# Reshaping a nanobody's interface with a RelE/ParE family toxin

The target is a bacterial toxin of the RelE/ParE family, part of a type II toxin-antitoxin system. Its binding site brings together a strand, loop and helix near the start of the chain, a further strand, and the last helix with its tail.

Target sequence: MNYTIEYYSEEVRLEVDQLPMGMRVRYQHLVERMEIYGSNLGEPHTSPFGDGLFELRIKGSDGIARVFYCTLTGKRIVMLHSFIKKTQKTPSAERKKAETRMKEVKHGW

The binder is a nanobody of 124 residues, starting from this sequence: QVQLVESGGGLVQAGGSLRLSCAASGFTSSSYTMAWFRRAPGKEREFVAAITGSGGRTFYTDSVKGRFTISRDHAKNTVSLQMNSLRPEDTAVYYCAALPLIVRSRSEERYKYWGQGTRVTVSA

Predicted structure:
Amino acid sequence: MNYTIEYYSEEVRLEVDQLPMGMRVRYQHLVERMEIYGSNLGEPHTSPFGDGLFELRIKGSDGIARVFYCTLTGKRIVMLHSFIKKTQKTPSAERKKAETRMKEVKHGW
Amino acid sequence: QVQLVESGGGLVQAGGSLRLSCAASGFTSSSYTMAWFRRAPGKEREFVAAITGSGGRTFYTDSVKGRFTISRDHAKNTVSLQMNSLRPEDTAVYYCAALPLIVRSRSEERYKYWGQGTRVTVSA
Repeated sequence: MNYTIEYYSEEVRLEVDQLPMGMRVRYQHLVERMEIYGSNLGEPHTSPFGDGLFELRIKGSDGIARVFYCTLTGKRIVMLHSFIKKTQKTPSAERKKAETRMKEVKHGW
Repeated sequence: QVQLVESGGGLVQAGGSLRLSCAASGFTSSSYTMAWFRRAPGKEREFVAAITGSGGRTFYTDSVKGRFTISRDHAKNTVSLQMNSLRPEDTAVYYCAALPLIVRSRSEERYKYWGQGTRVTVSA
């Protein structure tokens, strides 16, 4: 049984759907692999951040994007937040947004 | 345009059952939390049940737990509420609602889309 890719919101889904063509194609390929193999595809594609938070790296001819996601029980992977990398470091604000959304998805109310 | 249309309301005797249905259009329901709220005569609208994501995590208010079951059919883009062991205090207009986040909420103000409601009357 395959893993299921879910999105925190329709806004997050649209953000990834609106990535430049090269990144979008790479995103789709990585997602298809995650559906088969699970949340940890390994470096350089995915990086763990602890507590089930991960970052997906999307390198294409059009630049670099990053998508934070988390894992839930029942073979579920939730895409939390995406952004285009302007620097080599992930800004703390982007990580904090993803962490807040992960807490909401895992614990709710 | 996002639309939610409820059906299945009616008059039933206490102890009876009804199944409510909510047809959704204009979005992919797996990216939304779907919920049922109800408004009894003279009262404010209250949370009844919610179902989130493709995995179908479900949540219920205490007064309906064990009697009501929320379910989702992704192929038909519908959400249902099976209501068993109905009581007169379940009499209300039942509303289907959608929250464009994969999280649960009891707060009606977070839900962006609403149906017109379907009336359920439970006679003594």

Numbering runs sequentially along each chain and follows no antibody scheme. All structures and binding effects here are model predictions, so experiments might show something different. Each mutant is compared with the parent sequence, meaning the best design up to that point.

## Around the target's tail

The first mutant changes G to P at position 53, F to H at position 59 and S to R at position 105. The takeaway is that predicted binding deteriorates. In the parent sequence, binder F59 rests against W109 at the target's tail, while binder G53 and S105 only graze target E6 and W109, respectively.

The mutant cannot be placed reliably on the target, so its contacts are unknown. Proline may constrain the CDR2 loop, or histidine may cover tryptophan less well than phenylalanine does, but these effects cannot be separated.

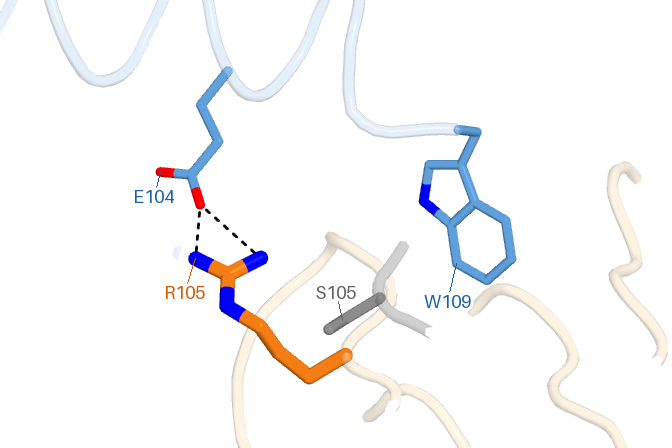
S to R at position 105 is shown near target E104 and W109, with the old side chain gray, the new one orange and target residues blue. The close-ups each come from a single predicted structure, whose polar contacts are dashed; the text follows the consensus of the predictions, so the two can differ.

If R to D at position 104 is engineered into the binder, the target is expected to find it a looser partner. Binder R104, in CDR3, lies against target W109, and no dependable arrangement emerges for the aspartate. Arginine's long chain and flat, positive end suit an aromatic ring, which a short, negative side chain probably cannot cover in the same way.

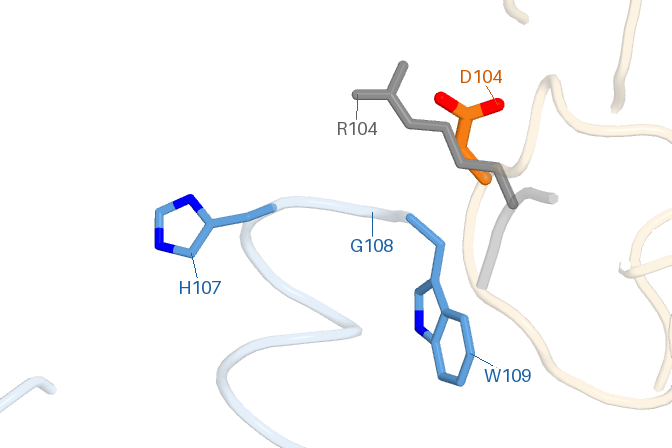
R to D at position 104 is shown with target H107, G108 and W109.

Combining L to G at position 101 with R to M at position 106 may render the binder less potent at binding than the parent sequence, according to the prediction. Binder L101 originally touches target Y8, and binder R106 touches target W109. The mutant's placement is uncertain. Glycine removes a side chain and loosens the backbone, while methionine removes a charge beside the ring, and either could contribute.

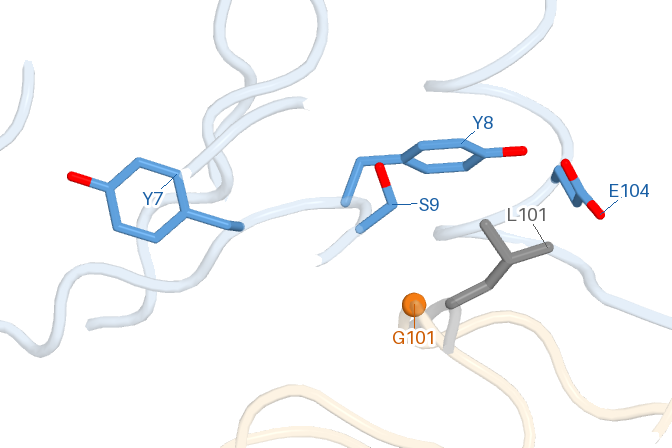
L to G at position 101 is overlaid on the parent's pose, beside target Y7, Y8, S9 and E104.

## CDR3 and the surface around target Y8

Changing L to A at position 101 and I to F at position 102 yields a binder predicted to grip less firmly than the parent sequence. Binder I102 nestles against target Y7, Y8 and V78, and its backbone hydrogen bonds to that of Y8. With no trustworthy structure for the mutant, we can only infer that alanine gives up packing or that phenylalanine crowds this backbone pairing.

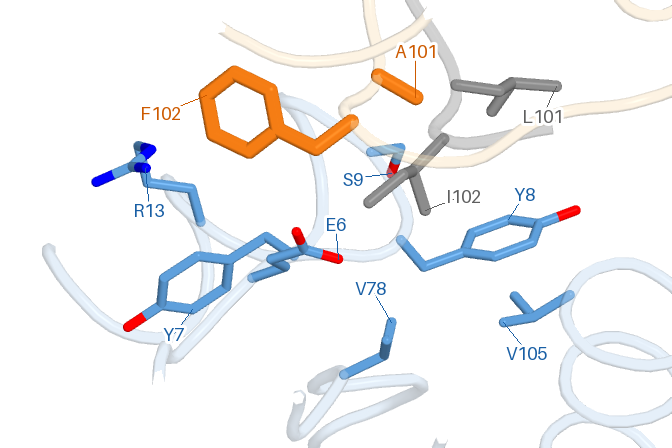
I to F at position 102 and L to A at position 101 are shown with target residues including Y7, Y8 and V78.

The next mutant carries S to D at position 54, R to Y at position 104 and R to N at position 106. What it does to predicted binding is reduce it sharply. In the parent sequence, binder S54 hydrogen bonds to target E6, and both arginines lean on target W109. The new contacts are unresolved, but aspartate could repel E6 just as the tail loses its positively charged neighbors.

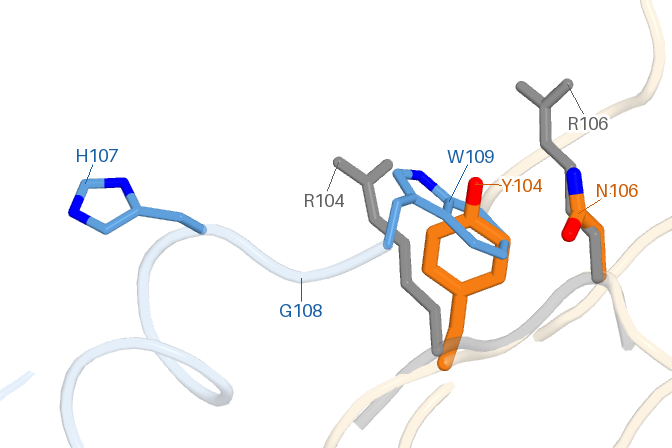
R to Y at position 104 and R to N at position 106 are overlaid on the parent's pose, near target H107, G108 and W109.

Here is the takeaway for I to W at position 102: computed binding deteriorates greatly. Isoleucine's fit against target Y7, Y8 and V78 gives way to a complex with no clear geometry. Because this substitution comes alone, it shows that hydrophobic character is not enough here. Tryptophan is probably too bulky for a spot where the backbones approach closely.

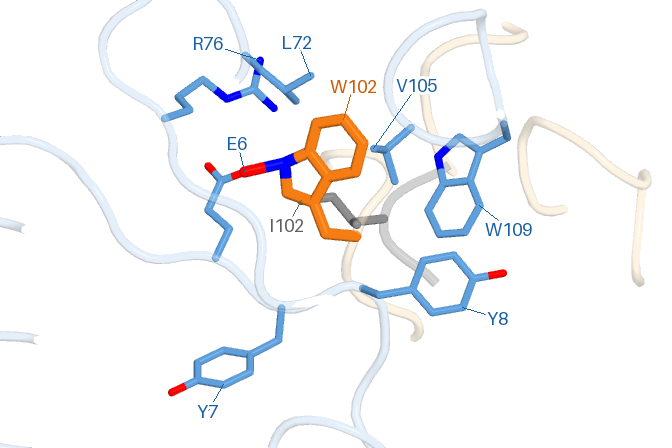
I to W at position 102 is shown among target residues including Y7, Y8 and V105.

If L to N at position 101 is introduced, the target is predicted to find the binder a tighter partner. Leucine contacts target Y8, whereas asparagine keeps that contact and also reaches target S9. A small amide plausibly suits this partly polar loop better.

Elsewhere, binder R57 gains a salt bridge to target E6, binder I102 meets target V105, and binder V103 meets target Y8. A single substitution can thus affect how other residues settle. This mutant becomes the parent sequence.

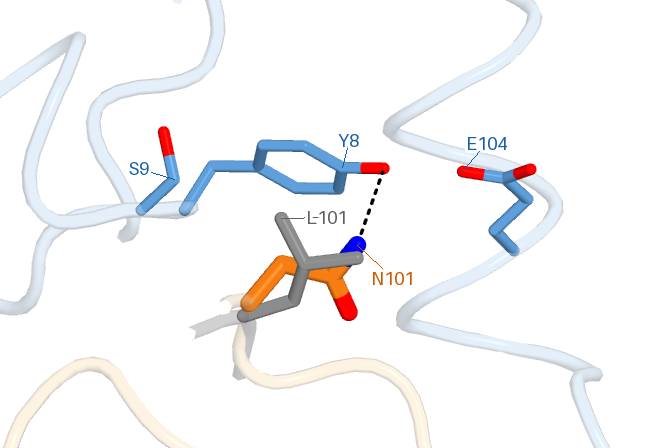
L to N at position 101 is shown with target Y8, S9 and E104.

## Across the three binding loops

Together, S to G at position 29, G to L at position 55 and F to Y at position 59 may render the binder more potent at binding, as modelled. In CDR2, binder L55 packs against target T4, replacing glycine's backbone hydrogen bond to target E6. Binder S54 also loses its hydrogen bonds to E6, while binder Y59 retains the contact with target W109.

In CDR1, position 29 goes from no stable contact to brushing target E10. The backbones of binder S30 and S31 now hydrogen bond to E10, and S31 also bonds to the backbone of target Y7. The gains appear to outweigh the losses, though no single substitution can take the credit. All three are carried forward.

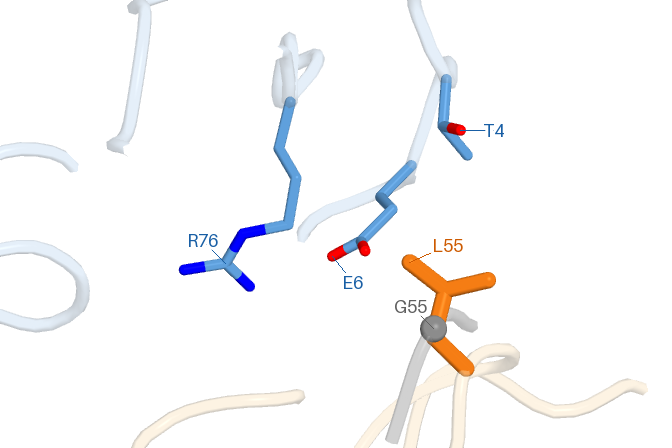
G to L at position 55 is shown with target T4, E6 and R76.

Changing L to F at position 55, Y to F at position 59 and N to D at position 101 yields a binder expected to grip far less firmly. In the updated parent sequence, binder L55 meets target T4, binder Y59 meets target W109, and binder N101 both touches and hydrogen bonds to target Y8.

The mutant has no reliable bound position. Aspartate lacks asparagine's side-chain hydrogen bond donor and brings negative charge to a site rich in glutamates. That is one possible cause, alongside the altered side chains at 55 and 59.

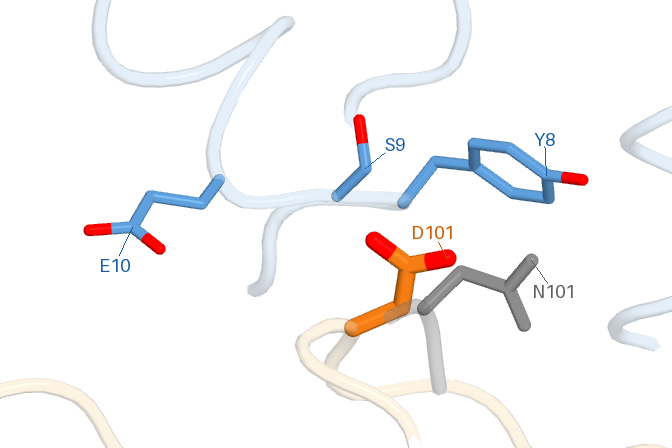
N to D at position 101 is shown with target Y8, S9 and E10.

Another mutant combines G to S at position 29, Y to F at position 59 and I to L at position 102. What this does to modelled binding is reduce it substantially. Binder F59 still touches target W109. Binder L102 keeps the backbone bond and packing with target Y8 and the contact with target V78, but trades target V105 for Y7.

Binder S29 has no lasting contact, the backbone bonds from binder S30 and S31 to target E10 disappear, and binder N101 loses its hydrogen bond to target Y8. Bonds return from binder S54 to target E6 and from binder R57 to the backbone of target V105. The interface seems to slip back toward its starting arrangement, even though each substitution looks conservative.

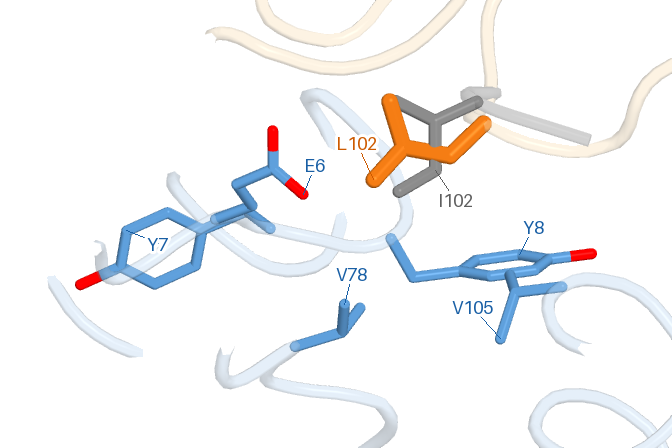
I to L at position 102 is shown with target residues including Y7, Y8, V78 and V105.

For V to R at position 103, the takeaway is that predicted binding deteriorates severely. Binder V103 sits against target Y8 and E104. Arginine might look like a good match for that glutamate, but no credible placement results. The space probably calls for a compact side chain, whatever the attraction of a nearby charge.

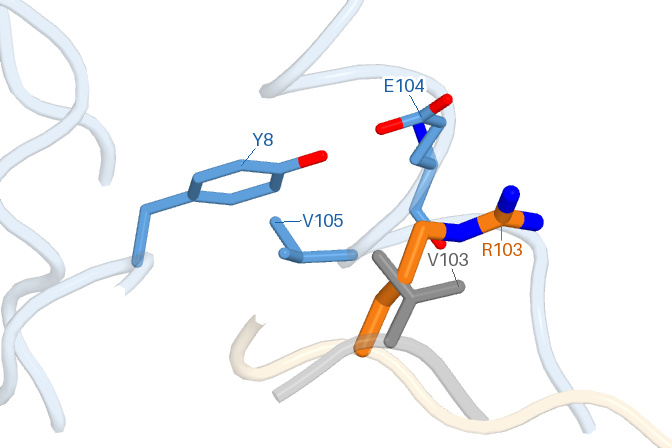
V to R at position 103 is overlaid on the parent's pose, with target Y8, E104 and V105.

If S to I at position 54 is built in, the target is expected to find the binder a much looser partner. Binder S54 now only skims target E6, and the mutant's contacts cannot be assigned, so contacts alone do not explain the size of the loss. A branched, nonpolar side chain may be hard to accommodate so near the target's strand.

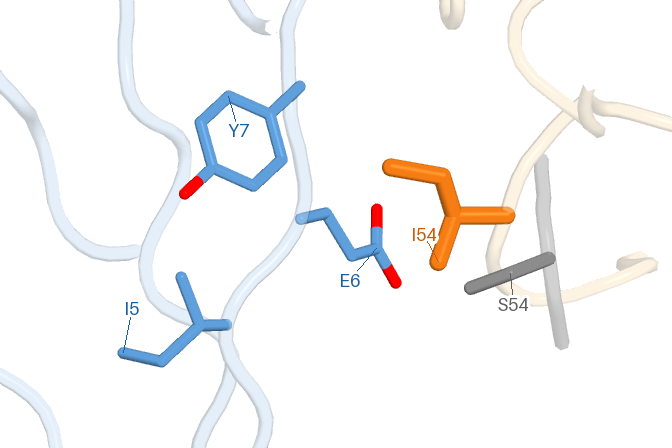
S to I at position 54 is overlaid on the parent's pose, beside target I5, E6 and Y7.

## CDR1 and the edges of the site

Taken together, S to D at position 30, R to S at position 104 and R to N at position 110 are predicted to render the binder far less potent at binding. Binder D30 preserves the backbone hydrogen bond to target E10. However, binder S104 hardly reaches target G108 and W109, which arginine covers, and binder N110 loses the salt bridge to target E104. These losses are a likely explanation, although the added negative charge near E10 may also matter.

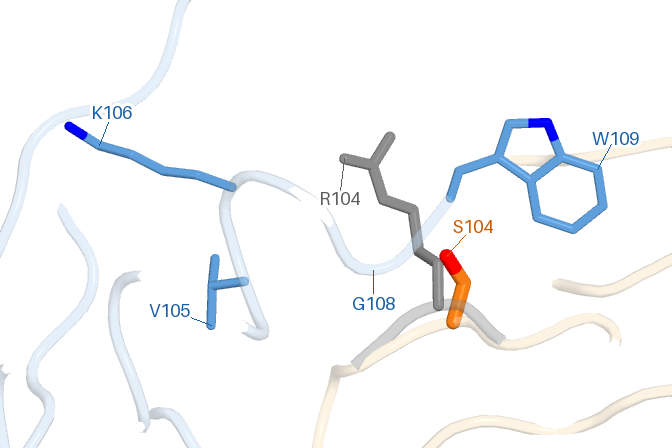
R to S at position 104 is shown with target V105, K106, G108 and W109.

Changing S to Y at position 30 and T to V at position 52 yields a binder computed to grip about as firmly as the parent sequence. Binder position 30 bonds to target E10 through its backbone in both, which may explain why a much larger side chain is tolerated. Neither residue at binder position 52 makes a consistent contact, and binder L55 gains one with target E6. The parent sequence stays as it is.

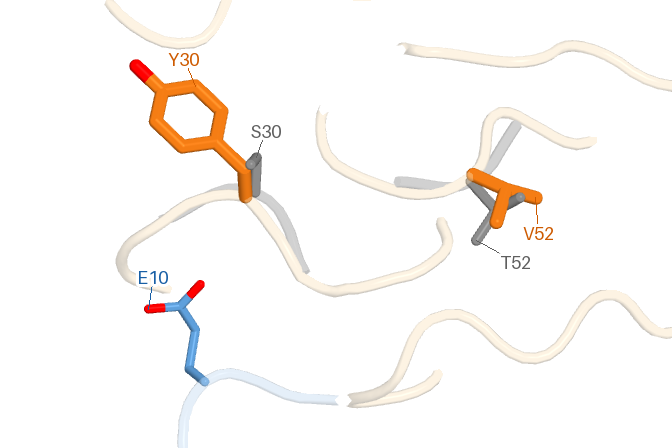
S to Y at position 30 and T to V at position 52 are shown with target E10.

The following mutant pairs Y to N at position 32 with T to V at position 52. What it does to predicted binding is improve it. Neither position steadily touches the target before or after, yet binder S31 gains a hydrogen bond to target R13, and binder L55 again reaches target E6.

The effect is presumably indirect. Comparison with the previous mutant hints that binder N32 helps position its neighbor S31, but that substitution is never tested alone. Both substitutions enter the parent sequence.

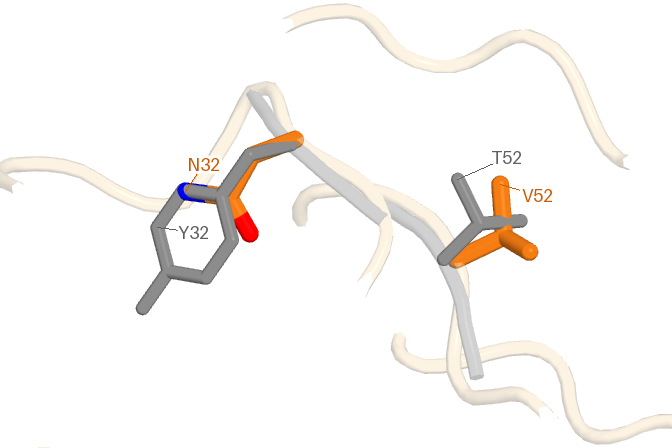
Y to N at position 32 and T to V at position 52 are shown, with no target residue close enough to draw.

Now consider G to S at position 29, L to G at position 55 and N to L at position 101, each restoring a starting residue. The takeaway is that computed binding deteriorates markedly. Binder G55 gives up leucine's packing against target T4, E6 and R76, keeping just a faint touch on E6. Binder L101 still contacts target Y8 but lacks the hydrogen bond, and binder S30 and S31 lose their bonds to target E10.

There are gains too. Binder S29 and T28 hydrogen bond to target E10, S29 touches target R13, binder V52 meets target W109, and binder S54 regains a backbone bond to target E6. New contacts evidently need not make up for those they replace, and the parent sequence is retained.

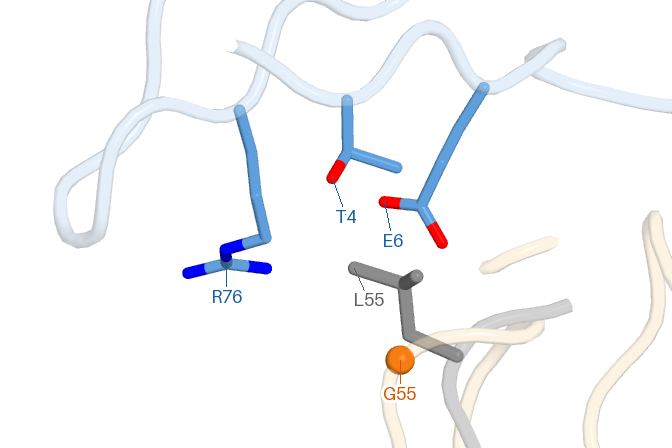
L to G at position 55 is shown with target T4, E6 and R76.

## The whole interface

The best design carries S to G at position 29, Y to N at position 32, T to V at position 52, G to L at position 55, F to Y at position 59 and L to N at position 101. It is predicted to bind far better than the starting nanobody, and its interface is modelled with confidence.

Final sequence: QVQLVESGGGLVQAGGSLRLSCAASGFTGSSNTMAWFRRAPGKEREFVAAIVGSLGRTYYTDSVKGRFTISRDHAKNTVSLQMNSLRPEDTAVYYCAALPNIVRSRSEERYKYWGQGTRVTVSA

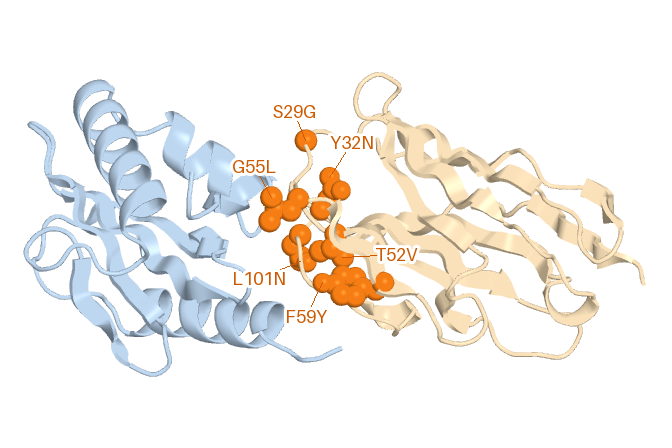
The final complex is shown with the target pale blue, the binder pale orange and side chains that differ from the start as orange spheres.

The predictions favor a compact CDR3 stretch against target Y8. This means a neutral, hydrogen-bonding asparagine at binder position 101, isoleucine at 102 to pair backbones and reach target V78 and V105, and valine at 103. Around target W109, they favor keeping the binder's aromatic F47 and Y59 and its long, positive R104 and R106, with binder R110 paired to target E104. Of those, only R104 is tested alone.

At the edges, the favored binder has leucine at 55 against target T4, E6 and R76, a small serine at 54, and a CDR1 that presents S30 and S31 to target E10 and S31 to target R13. The predictions argue against aromatic bulk at binder position 102, arginine at 103, isoleucine at 54 and removal of the CDR3 arginines that touch the target. They also suggest caution with aspartate near this glutamate-rich site, since every mutant that adds one fares worse, though usually with other substitutions alongside.